The target is a DUF3833 domain-containing protein from Pseudomonadota, and the binder is a nanobody (VHH).

Target sequence: MAGCAGPVPADYASQTPQLDLKQYFNGKLLAHGIVTDRSGQVMQRFTVQLTGTWLGDTGTLDEQFSYADGRKETRIWTLQRGADGRYTGRAADVLGDAQGQAAGNALNWRYTLRVPLDGRTWEVDFDDWMFLVDEQVMLNRAVMSKFGIRLGEVLLSFQRLPG
Starting nanobody: QVQLQESGGGSVQPGGSLTLSCAASGYTFSLYSTGWFRQAPGKENEGVAAISSGTGSTTYADSVKGRFTISRDNAKDTVYLRMNSLKPEDTAIYYCASRVPAPYFPSKYDYWGQGTQVTVSS

The predicted pose of the binder on its target:
Amino acid sequence: MAGCAGPVPADYASQTPQLDLKQYFNGKLLAHGIVTDRSGQVMQRFTVQLTGTWLGDTGTLDEQFSYADGRKETRIWTLQRGADGRYTGRAADVLGDAQGQAAGNALNWRYTLRVPLDGRTWEVDFDDWMFLVDEQVMLNRAVMSKFGIRLGEVLLSFQRLPG
Amino acid sequence: QVQLQESGGGSVQPGGSLTLSCAASGYTFSLYSTGWFRQAPGKENEGVAAISSGTGSTTYADSVKGRFTISRDNAKDTVYLRMNSLKPEDTAIYYCASRVPAPYFPSKYDYWGQGTQVTVSS
């Protein structure tokens, strides 16, 4: 084994604020995002109204997307908070379970998404990194790939709302 | 495996009302968005109403706003389209359809019912 090849969540363990998804995704949030393709062209611009609720270690994250072209979309994550910063999740467009590891101010969230594209359904891998910038704002960069080839990215900011 | 079954179609005079039902099976109903579509003779298929998964946000075509109401009952895995103040132009085959959410990509309705006829004639 050639040693460390890239970042892992533990690299951020001493960073603050400490990210706990039950605390951060609790209540209402607003997010803004773009999707870029392989060439870096912006293909989608959107906002998300999020509501997070938790019963013990089981959470529901309701995502209400609004796109610049007027399209609306929803996704609901069911989240499970585990030990030592570990998380899992499920959603209708996600194959199997999403897996997450938080440490310090960071979360790495990995999953495979079913994507209808060009008359076919593709399984697209997401490698999604999130970092708290402060207690209210989290920045998120997801890399989308298929067969190890980068297809594009999702860039997203979250902000907790009063209330 | 996934099945959608429409019911409630029929003939009605202008100004009348009908309620269509769409019973779903073979998937986790509450996690999918469901829409109603219609196709009149010689016309293209058009979206009529949709209800999102989760909170149940609704959208409507301009031609039916104020007259049609879409709703869902997760306990019965059923979506309804309540159609009031029906007009001859509402005559069509009505289909329900469902789709997997695809937040970062365009998405299509993957599952479709067989359709139910609504006829509005004087």
């Amino acid at each position: 084994m050639a040693g460390c090849a890239g970042p892992v969540p533990a690299d951020y363990a001493s960073q603050t604020p400490q990210l706990d998804l039950k605390q951060y995704f609790n209540g209402k949030l607003l997010a803004h995002g773009i999707v870029t393709d392989r060439s870096g062209q912006v293909m989608q611009r959107f906002t998300v109204q999020l509501t997070g609720t938790w019963l013990g270690d089981t959470g529901t994250l309701d995502e209400q997307f609004s796109y610049a072209d007027g399209r609306k979309e929803t996704r609901i994550w069911t989240l499970q908070r585990g030990a030592d910063g570990r998380y899992t999740g499920r959603a209708a467009d996600v194959l199997g379970d999403a897996q997450g590891q938080a440490a310090g101010n960071a979360l790495n969230w990995r999953y495979t998404l079913r994507v209808p594209l060009d008359g076919r359904t593709w399984e697209v891998d997401f490698d999604d990194w999130m970092f708290l910038v402060d207690e209210q704002v989290m920045l998120n960069r997801a890399v989308m790939s298929k067969f190890g080839i980068r297809l594009g990215e999702v860039l997203l900011s979250f902000q907790r709302l009063p209330g | 495996q996934v099945q959608l079954q429409e019911s409630g179609g029929g003939s009605v005079q202008p100004g009348g009302s009908l309620t269509l039902s769409c019973a779903a099976s073979g998937y986790t109903f509450s996690l999918y968005s469901t829409g109603w579509f219609r196709q009149a003779p010689g016309k293209e298929n058009e979206g009529v109403a949709a209800i999102s998964s989760g909170t149940g946000s609704t959208t409507y075509a301009d031609s039916v706003k104020g007259r049609f109401t879409i709703s869902r009952d997760n306990a019965k895995d059923t979506v309804y389209l309540r159609m009031n103040s029906l007009k001859p132009e509402d005559t069509a085959i009505y289909y329900c359809a469902s789709r997997v959410p695809a937040p970062y990509f365009p998405s299509k309705y993957d599952y479709w019912g067989q359709g139910t006829q609504v006829t509005v004639s004087s």

Residues are numbered sequentially along each chain as shown. Every structure here is computed, and "better" or "worse" reflects predicted interface quality, not measured affinity.

The first candidate carried three substitutions: S33N in CDR1, and S52T and S57G in CDR2. With all three applied, binding was predicted to go up, so this candidate became the template. The starting design had no reliably placed interface, so there are no earlier contacts to compare. In the new model, Asn33 hydrogen-bonded to the target's Glu73, and Thr52 hydrogen-bonded to Gln64 while resting against Lys72, Glu73 and Thr74. Gly57 reached Gln64 through its backbone. Polar side chains probably suit this polar, charged patch, but the three contributions cannot be separated.

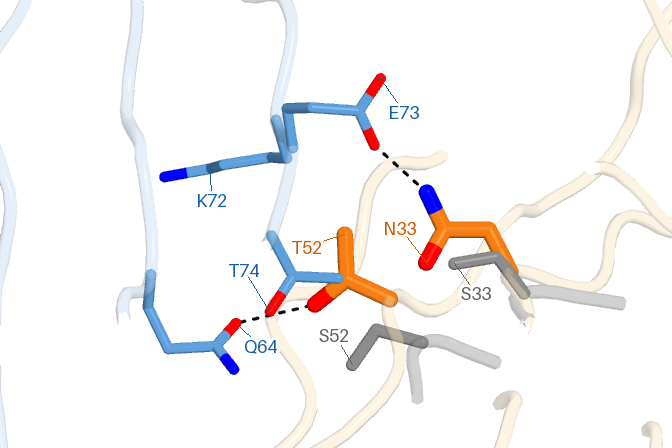
Close-up of S33N and S52T near the target's Gln64, Lys72, Glu73 and Thr74, with old side chains gray, new ones orange and target residues blue. Only one of the repeated predictions is pictured each time, with dashes for its possible hydrogen bonds; only those that persist from model to model count as bonds in the text.

The second candidate added P101A in CDR3. With it present, the binder's predicted hold on the target tightened, and Ala101 was carried forward. Pro101 had rested on the target's Thr74, whereas Ala101 only grazed Glu73. The gains came from neighbors: Thr55 hydrogen-bonded to Asp62, Arg99 packed against Arg71, and Thr52 moved its hydrogen bond from Gln64 to Thr74. Leu31 lost its contact with Ile76, and Ser53 its backbone bond to Gln64. The smaller side chain may have let the surrounding loops settle differently.

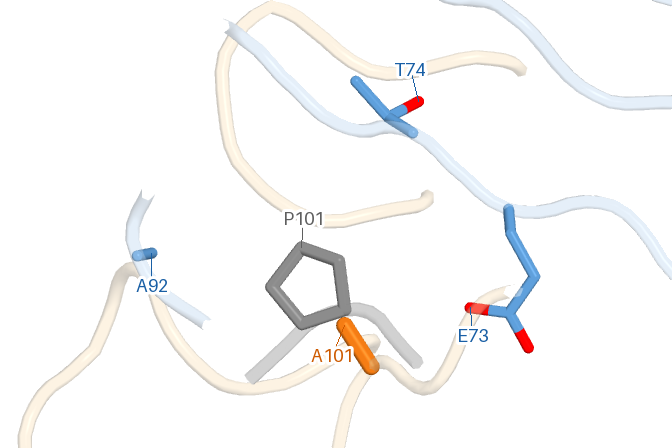
Close-up of P101A near the target's Glu73, Thr74 and Ala92.

The third candidate combined L31W in CDR1 with V100G and A102S in CDR3. It was predicted to track the template closely, so the template stayed as it was. Leu31 had packed on the target's Ala92; Trp31 hydrogen-bonded to that residue's backbone and also covered Arg114. Against that, Gly100 kept only a trace of Val100's packing on Pro116. Ser102 preserved Ala102's contacts, a backbone hydrogen bond to Glu73 and packing on Pro116. The gain at 31 and the loss at 100 may have offset each other.

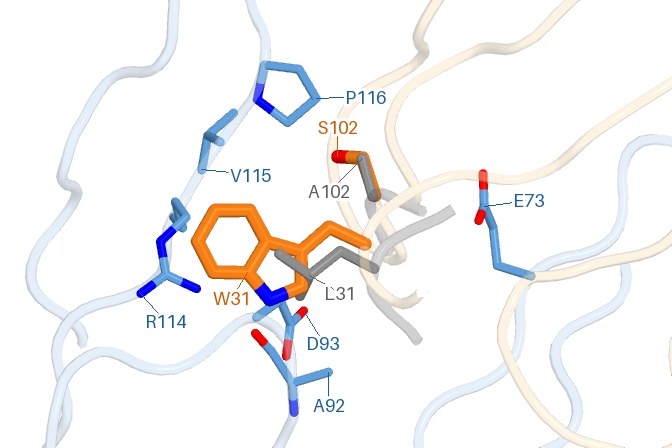
Close-up of L31W and A102S near the target's Glu73, Ala92, Asp93, Arg114, Val115 and Pro116.

The fourth candidate carried T59V, at the edge of CDR2. Following this substitution, the binder was predicted to bind the target more weakly, and the template was kept. Thr59 and Val59 both packed on the target's Lys72, so the direct contact barely changed. Elsewhere, Pro106 lost its packing on Gln44. Valine gives up threonine's polar hydroxyl, which may matter beside a charged lysine, but the contacts do not settle the question.

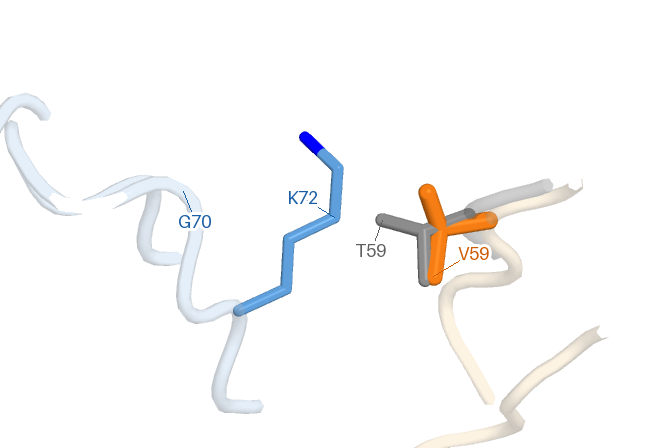
Close-up of T59V near the target's Gly70 and Lys72.

The fifth candidate tested A102S alone. Binding to the target held steady, per the model, and the template did not change. Ser102 kept the backbone hydrogen bond to the target's Glu73 and the packing on Pro116, and added a backbone bond to Arg71. Nearby, Pro103 replaced Tyr104 as the backbone partner of Tyr67, and Arg99 lost its packing on Arg71. Serine is only slightly larger than alanine, which probably explains why it was tolerated.

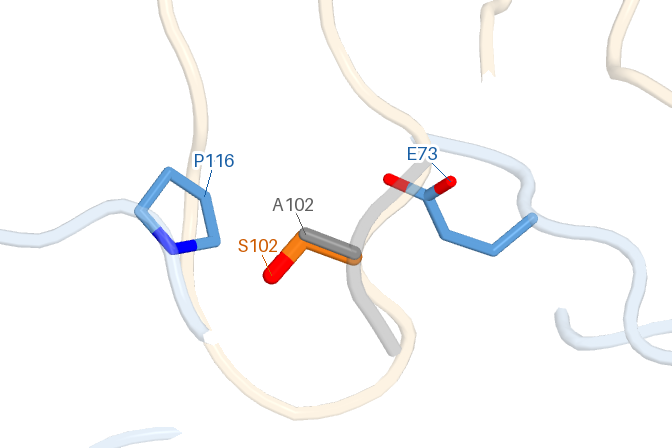
Close-up of A102S near the target's Glu73 and Pro116.

The sixth candidate carried S107N, late in CDR3. With this substitution applied, binding was predicted to go down sharply, and the template was retained. Ser107 had only brushed the target's Pro116, and Asn107 did little more, grazing Glu73 as well. The clearer losses were at its neighbors: Arg99 no longer packed on Arg71, and Tyr104 lost its hydrogen bond to Arg75. Val100 gained packing on Asp93. Asparagine's extra bulk may have disturbed the loop, though these contacts do not fully explain so large a drop.

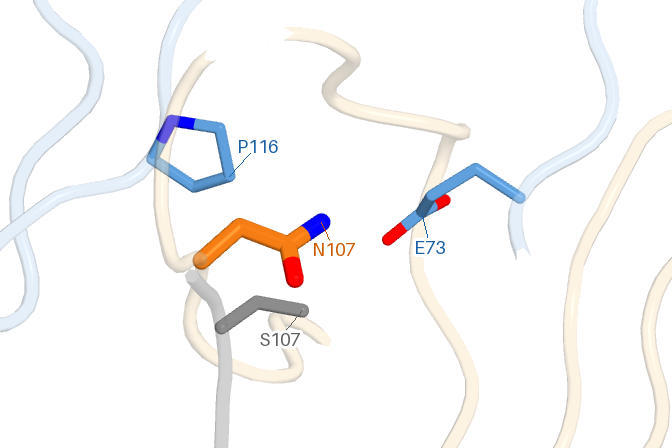
Close-up of S107N near the target's Glu73 and Pro116.

The seventh candidate carried R99M, at the start of CDR3. With it present, the binder's hold on the target was predicted to loosen greatly, so Arg99 stayed in the template. Arg99 had formed a salt bridge with the target's Glu73, hydrogen-bonded to the backbone of Lys72 and packed on Arg71. With methionine, the model no longer settled on a dependable placement. Methionine has no charge with which to answer Glu73, which is the likeliest reason for the loss.

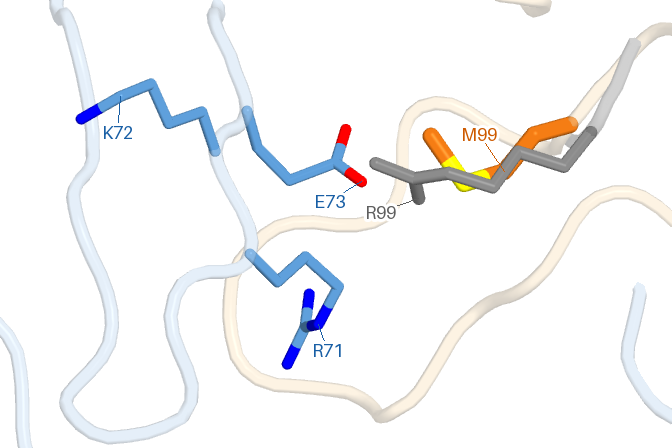
Close-up of R99M near the target's Arg71, Lys72 and Glu73.

The eighth candidate returned to position 102 with A102Y. It was predicted to underperform the template by a wide margin, and Ala102 was kept. That alanine had packed on the target's Pro116 and made a backbone hydrogen bond to Glu73; the tyrosine version had no trustworthy pose. Since serine had been tolerated here, tyrosine's much greater size is a plausible cause.

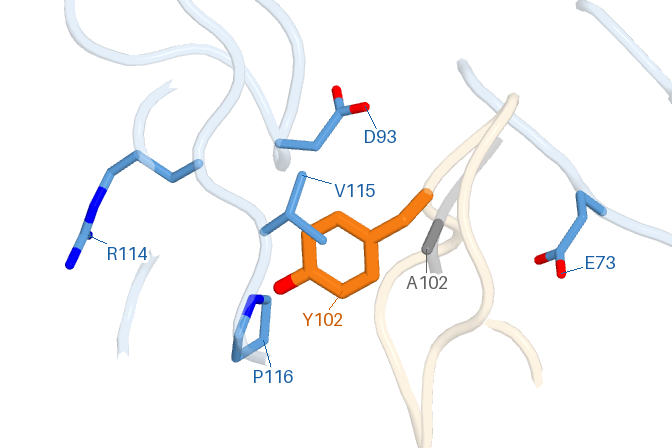
Close-up of A102Y near the target's Glu73, Asp93, Arg114, Val115 and Pro116.

The ninth candidate made three CDR3 substitutions together: R99W, P106V and S107D. Following them, the binder was predicted to bind the target far more weakly, and none was carried forward. In the template, Arg99 bridged to the target's Glu73, Pro106 packed on Gln44 and Ser107 barely met Pro116. The new model gave no dependable interface. Losing the positive charge at 99 probably contributed, as R99M had suggested, but the shares of the other two substitutions remain unknown.

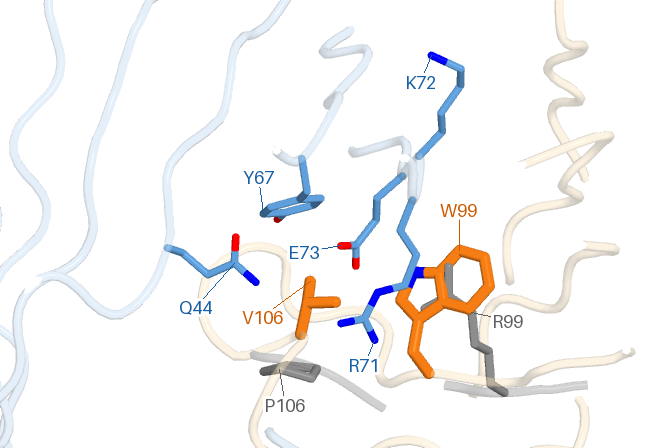
Close-up of R99W and P106V near the target's Gln44, Tyr67, Arg71, Lys72 and Glu73.

The tenth candidate tested V100G alone in CDR3. Binding to the target rose, per the model, and Gly100 entered the template. Val100 had packed on the target's Pro116, while Gly100 merely skimmed Pro116 and Glu73. Around it, Tyr32 now packed on Pro116, Phe105 reached Leu117, and Leu31 shifted from Ala92 to Asp93; Pro103 lost its contact with Arg75. Removing valine's side chain may have made room for Tyr32 at the proline.

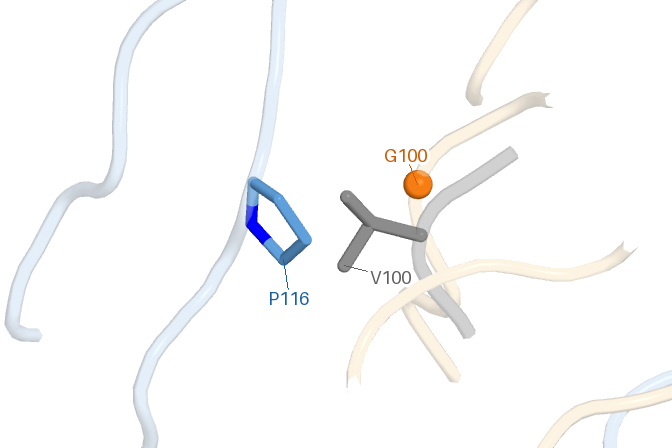
Close-up of V100G near the target's Pro116.

The eleventh candidate placed L31W, in CDR1, on this new template. Binding was predicted to stay flat, and Leu31 remained for the time being. Trp31 packed on the target's Arg114 instead of Asp93. In CDR2, Thr52 gained packing on Thr74, while Gly54 and Thr55 gained backbone hydrogen bonds to Thr74 and Gln64. Phe105 lost Leu117. The large aromatic ring appears compatible with Arg114, yet the added contacts brought no predicted advantage.

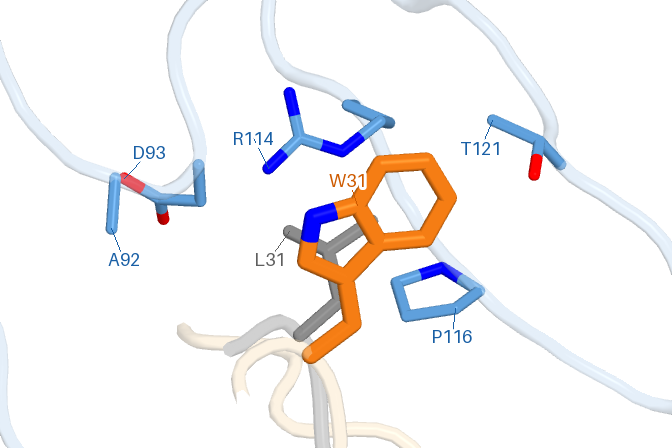
Close-up of L31W near the target's Ala92, Asp93, Arg114, Pro116 and Thr121.

The twelfth candidate paired L31W with P106A in CDR3. With both present, the binder's predicted hold on the target tightened, and both were carried forward. Trp31 again packed on the target's Arg114, with the same CDR2 gains as before. Ala106 made the same marginal contacts as Pro106, with Gln44, Arg71 and Leu117. Because L31W alone had been neutral on this template, P106A probably mattered, at least alongside Trp31. The contacts do not show how.

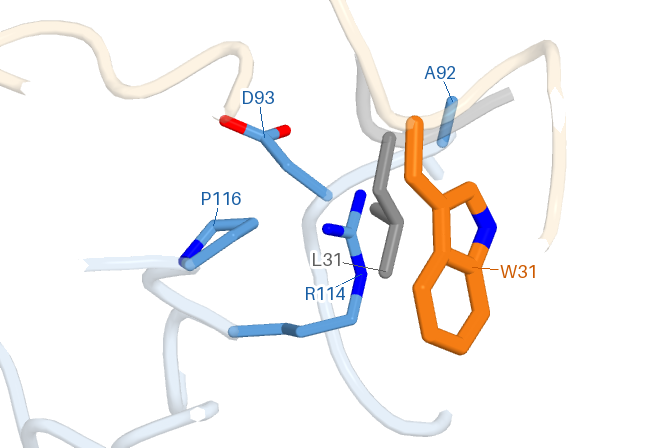
Close-up of L31W near the target's Ala92, Asp93, Arg114 and Pro116.

The thirteenth candidate combined T59V in CDR2 with A102S and A106P in CDR3, the last restoring the earlier proline. It was predicted to fall far short of the template, which stayed unchanged. Val59 packed on the target's Lys72, Ser102 kept its backbone bond to Glu73, and Pro106 packed on Gln44. Pro103 again took over from Tyr104 at Tyr67, a swap already seen in neutral candidates. The backbone bonds lost by Thr55 to Gln64 and by Phe105 to Arg71 may therefore matter more, but no single substitution can be blamed.

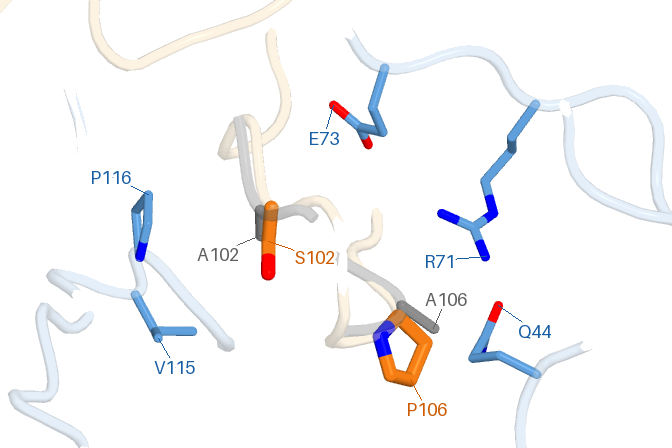
Close-up of A102S and A106P near the target's Gln44, Arg71, Glu73, Val115 and Pro116.

The fourteenth candidate joined Y32E in CDR1 to S107G in CDR3. Following these substitutions, the binder was predicted to bind the target much more weakly, and neither was kept. Tyr32 had packed on the target's Pro116, while Ser107 had made only slight contact with Glu73, Pro116 and Leu117. The changed binder had no reliable pose. A charged glutamate is probably a poor replacement for an aromatic ring against proline, though the effect of S107G was not separated.

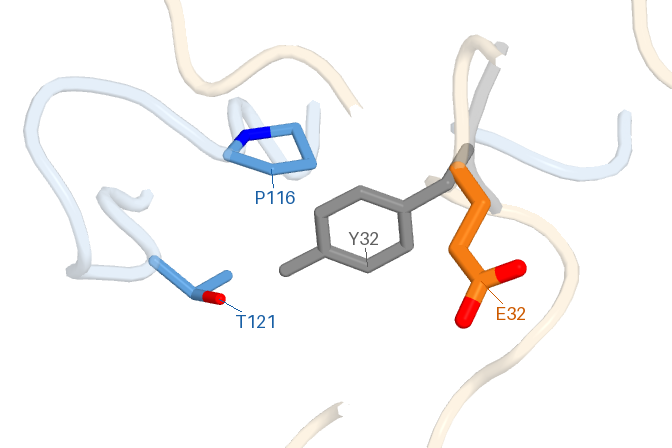
Close-up of Y32E, laid onto the earlier design's pose, near the target's Pro116 and Thr121.

The fifteenth candidate tried T59V alone on the current template. Binding held steady, per the model, and Thr59 was retained. Thr59 had lightly touched the target's Gly70 and Lys72, and Val59 packed on Lys72. The same substitution had looked unfavorable on an earlier template, so its effect seems to depend on the surrounding sequence; the contacts do not reveal why.

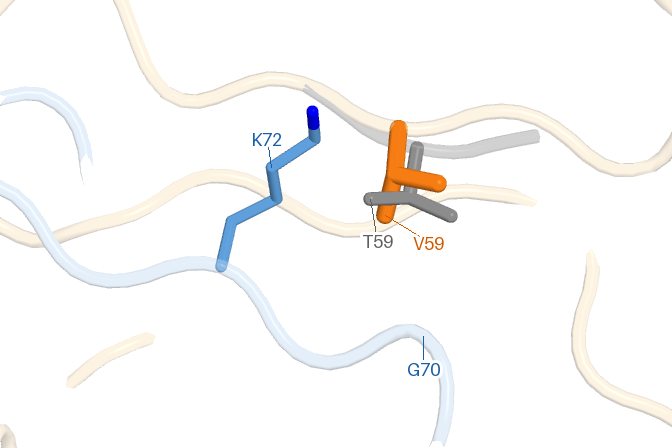
Close-up of T59V near the target's Gly70 and Lys72.

The sixteenth candidate made three CDR3 substitutions: A102G, P103D and F105M. With all three applied, binding was predicted to go down sharply, and the template was kept. Ala102 had made a backbone bond to the target's Glu73, and Pro103 had packed on Phe65. Phe105 had packed among Val115, Val124, Phe126 and Met144, with a backbone bond to Arg71. No dependable interface remained. A charged aspartate is a poor match for Phe65, but the three effects cannot be told apart.

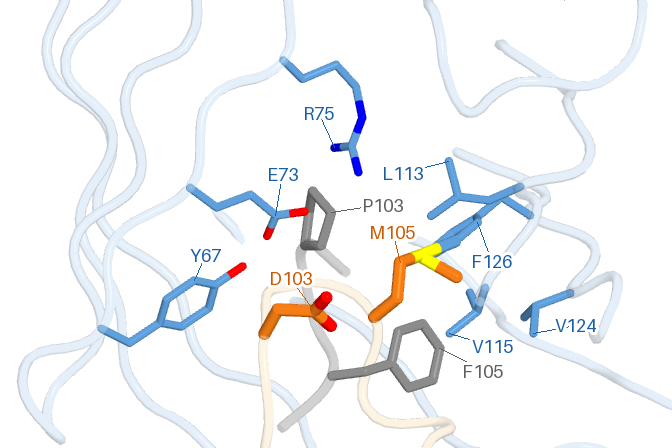
Close-up of P103D and F105M near the target's Tyr67, Glu73, Arg75, Leu113, Val115, Val124 and Phe126.

The seventeenth candidate carried G54N in CDR2. With it present, the binder's hold on the target was predicted to stay the same, and Gly54 was kept. Gly54 had bonded to the target's Thr74 through its backbone; Asn54 hydrogen-bonded to Thr74 with its side chain and packed on it too. Thr55 lost its backbone bond to Gln64. Polar asparagine suits threonine, and that gain may have been offset by the loss next door.

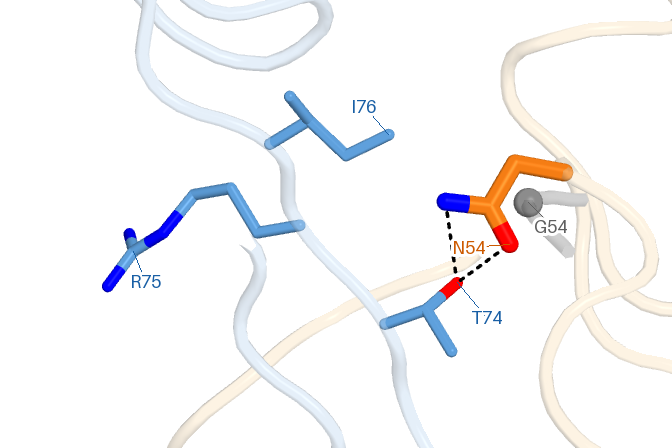
Close-up of G54N near the target's Thr74, Arg75 and Ile76.

The eighteenth candidate reversed two earlier changes, with N33S in CDR1 and G100V in CDR3. It was predicted to underperform the template badly, and neither reversal was adopted. Ser33 only grazed the target's Glu73, where Asn33 had hydrogen-bonded, while Val100 regained its packing on Pro116. Gly54 and Thr55 lost their backbone bonds to Thr74 and Gln64, and Asp110 lost its packing on Asp118. Serine's shorter side chain may explain the lost bond to Glu73, but the two reversals were not tested separately.

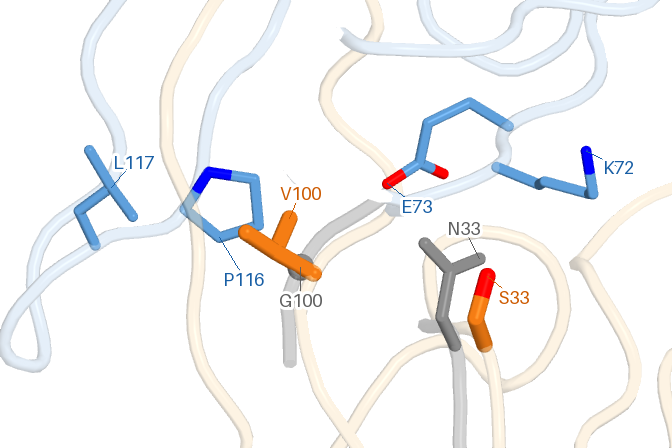
Close-up of N33S and G100V near the target's Lys72, Glu73, Pro116 and Leu117.

The overall best was the twelfth candidate, which combined S33N, S52T, S57G, P101A, V100G, L31W and P106A. It was predicted to be far better than the starting design, with a confidently modelled interface.

Final nanobody: QVQLQESGGGSVQPGGSLTLSCAASGYTFSWYNTGWFRQAPGKENEGVAAITSGTGGTTYADSVKGRFTISRDNAKDTVYLRMNSLKPEDTAIYYCASRGAAPYFASKYDYWGQGTQVTVSS

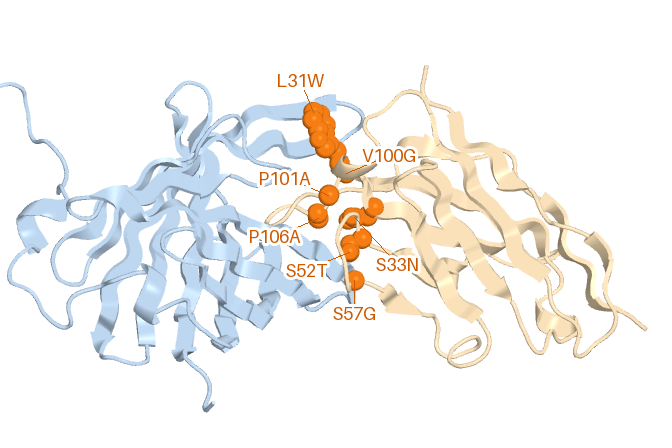
The whole final complex, with the target in pale blue, the binder in pale orange, and side chains that differ from the start as orange spheres.

For this target, the predictions most clearly favor a positive charge at binder position 99, where arginine answers the target's Glu73. Nearby, they favor a polar side chain at 33, with asparagine the better supported choice, and a small residue at 102: alanine and serine were equivalent when compared directly, while tyrosine fared far worse.

The middle of CDR3 supplies the greasy contacts. Tyr104 packs among Val35, Phe46, Phe65, Phe126 and Val154 and hydrogen-bonds to Arg75, although it was never varied. Pro103 and Phe105 also face largely hydrophobic surface and are best kept, but they were changed only together. An aromatic residue at 32 suits Pro116, with similar doubt because Y32E came with S107G.

Small residues are favored at 100 and 101, and probably at 106. Ser107 is best left alone, since asparagine there was sharply unfavorable by itself. CDR2 contributes polar contacts to Gln64 and Thr74, with Thr52 a sensible choice. Positions 31, 54 and 59 are more forgiving, though valine at 59 depended on its context.

The main things to avoid are losing the charge at 99 and adding bulk at 102. Acidic residues at 32 or 103 also look risky, though neither was tested alone.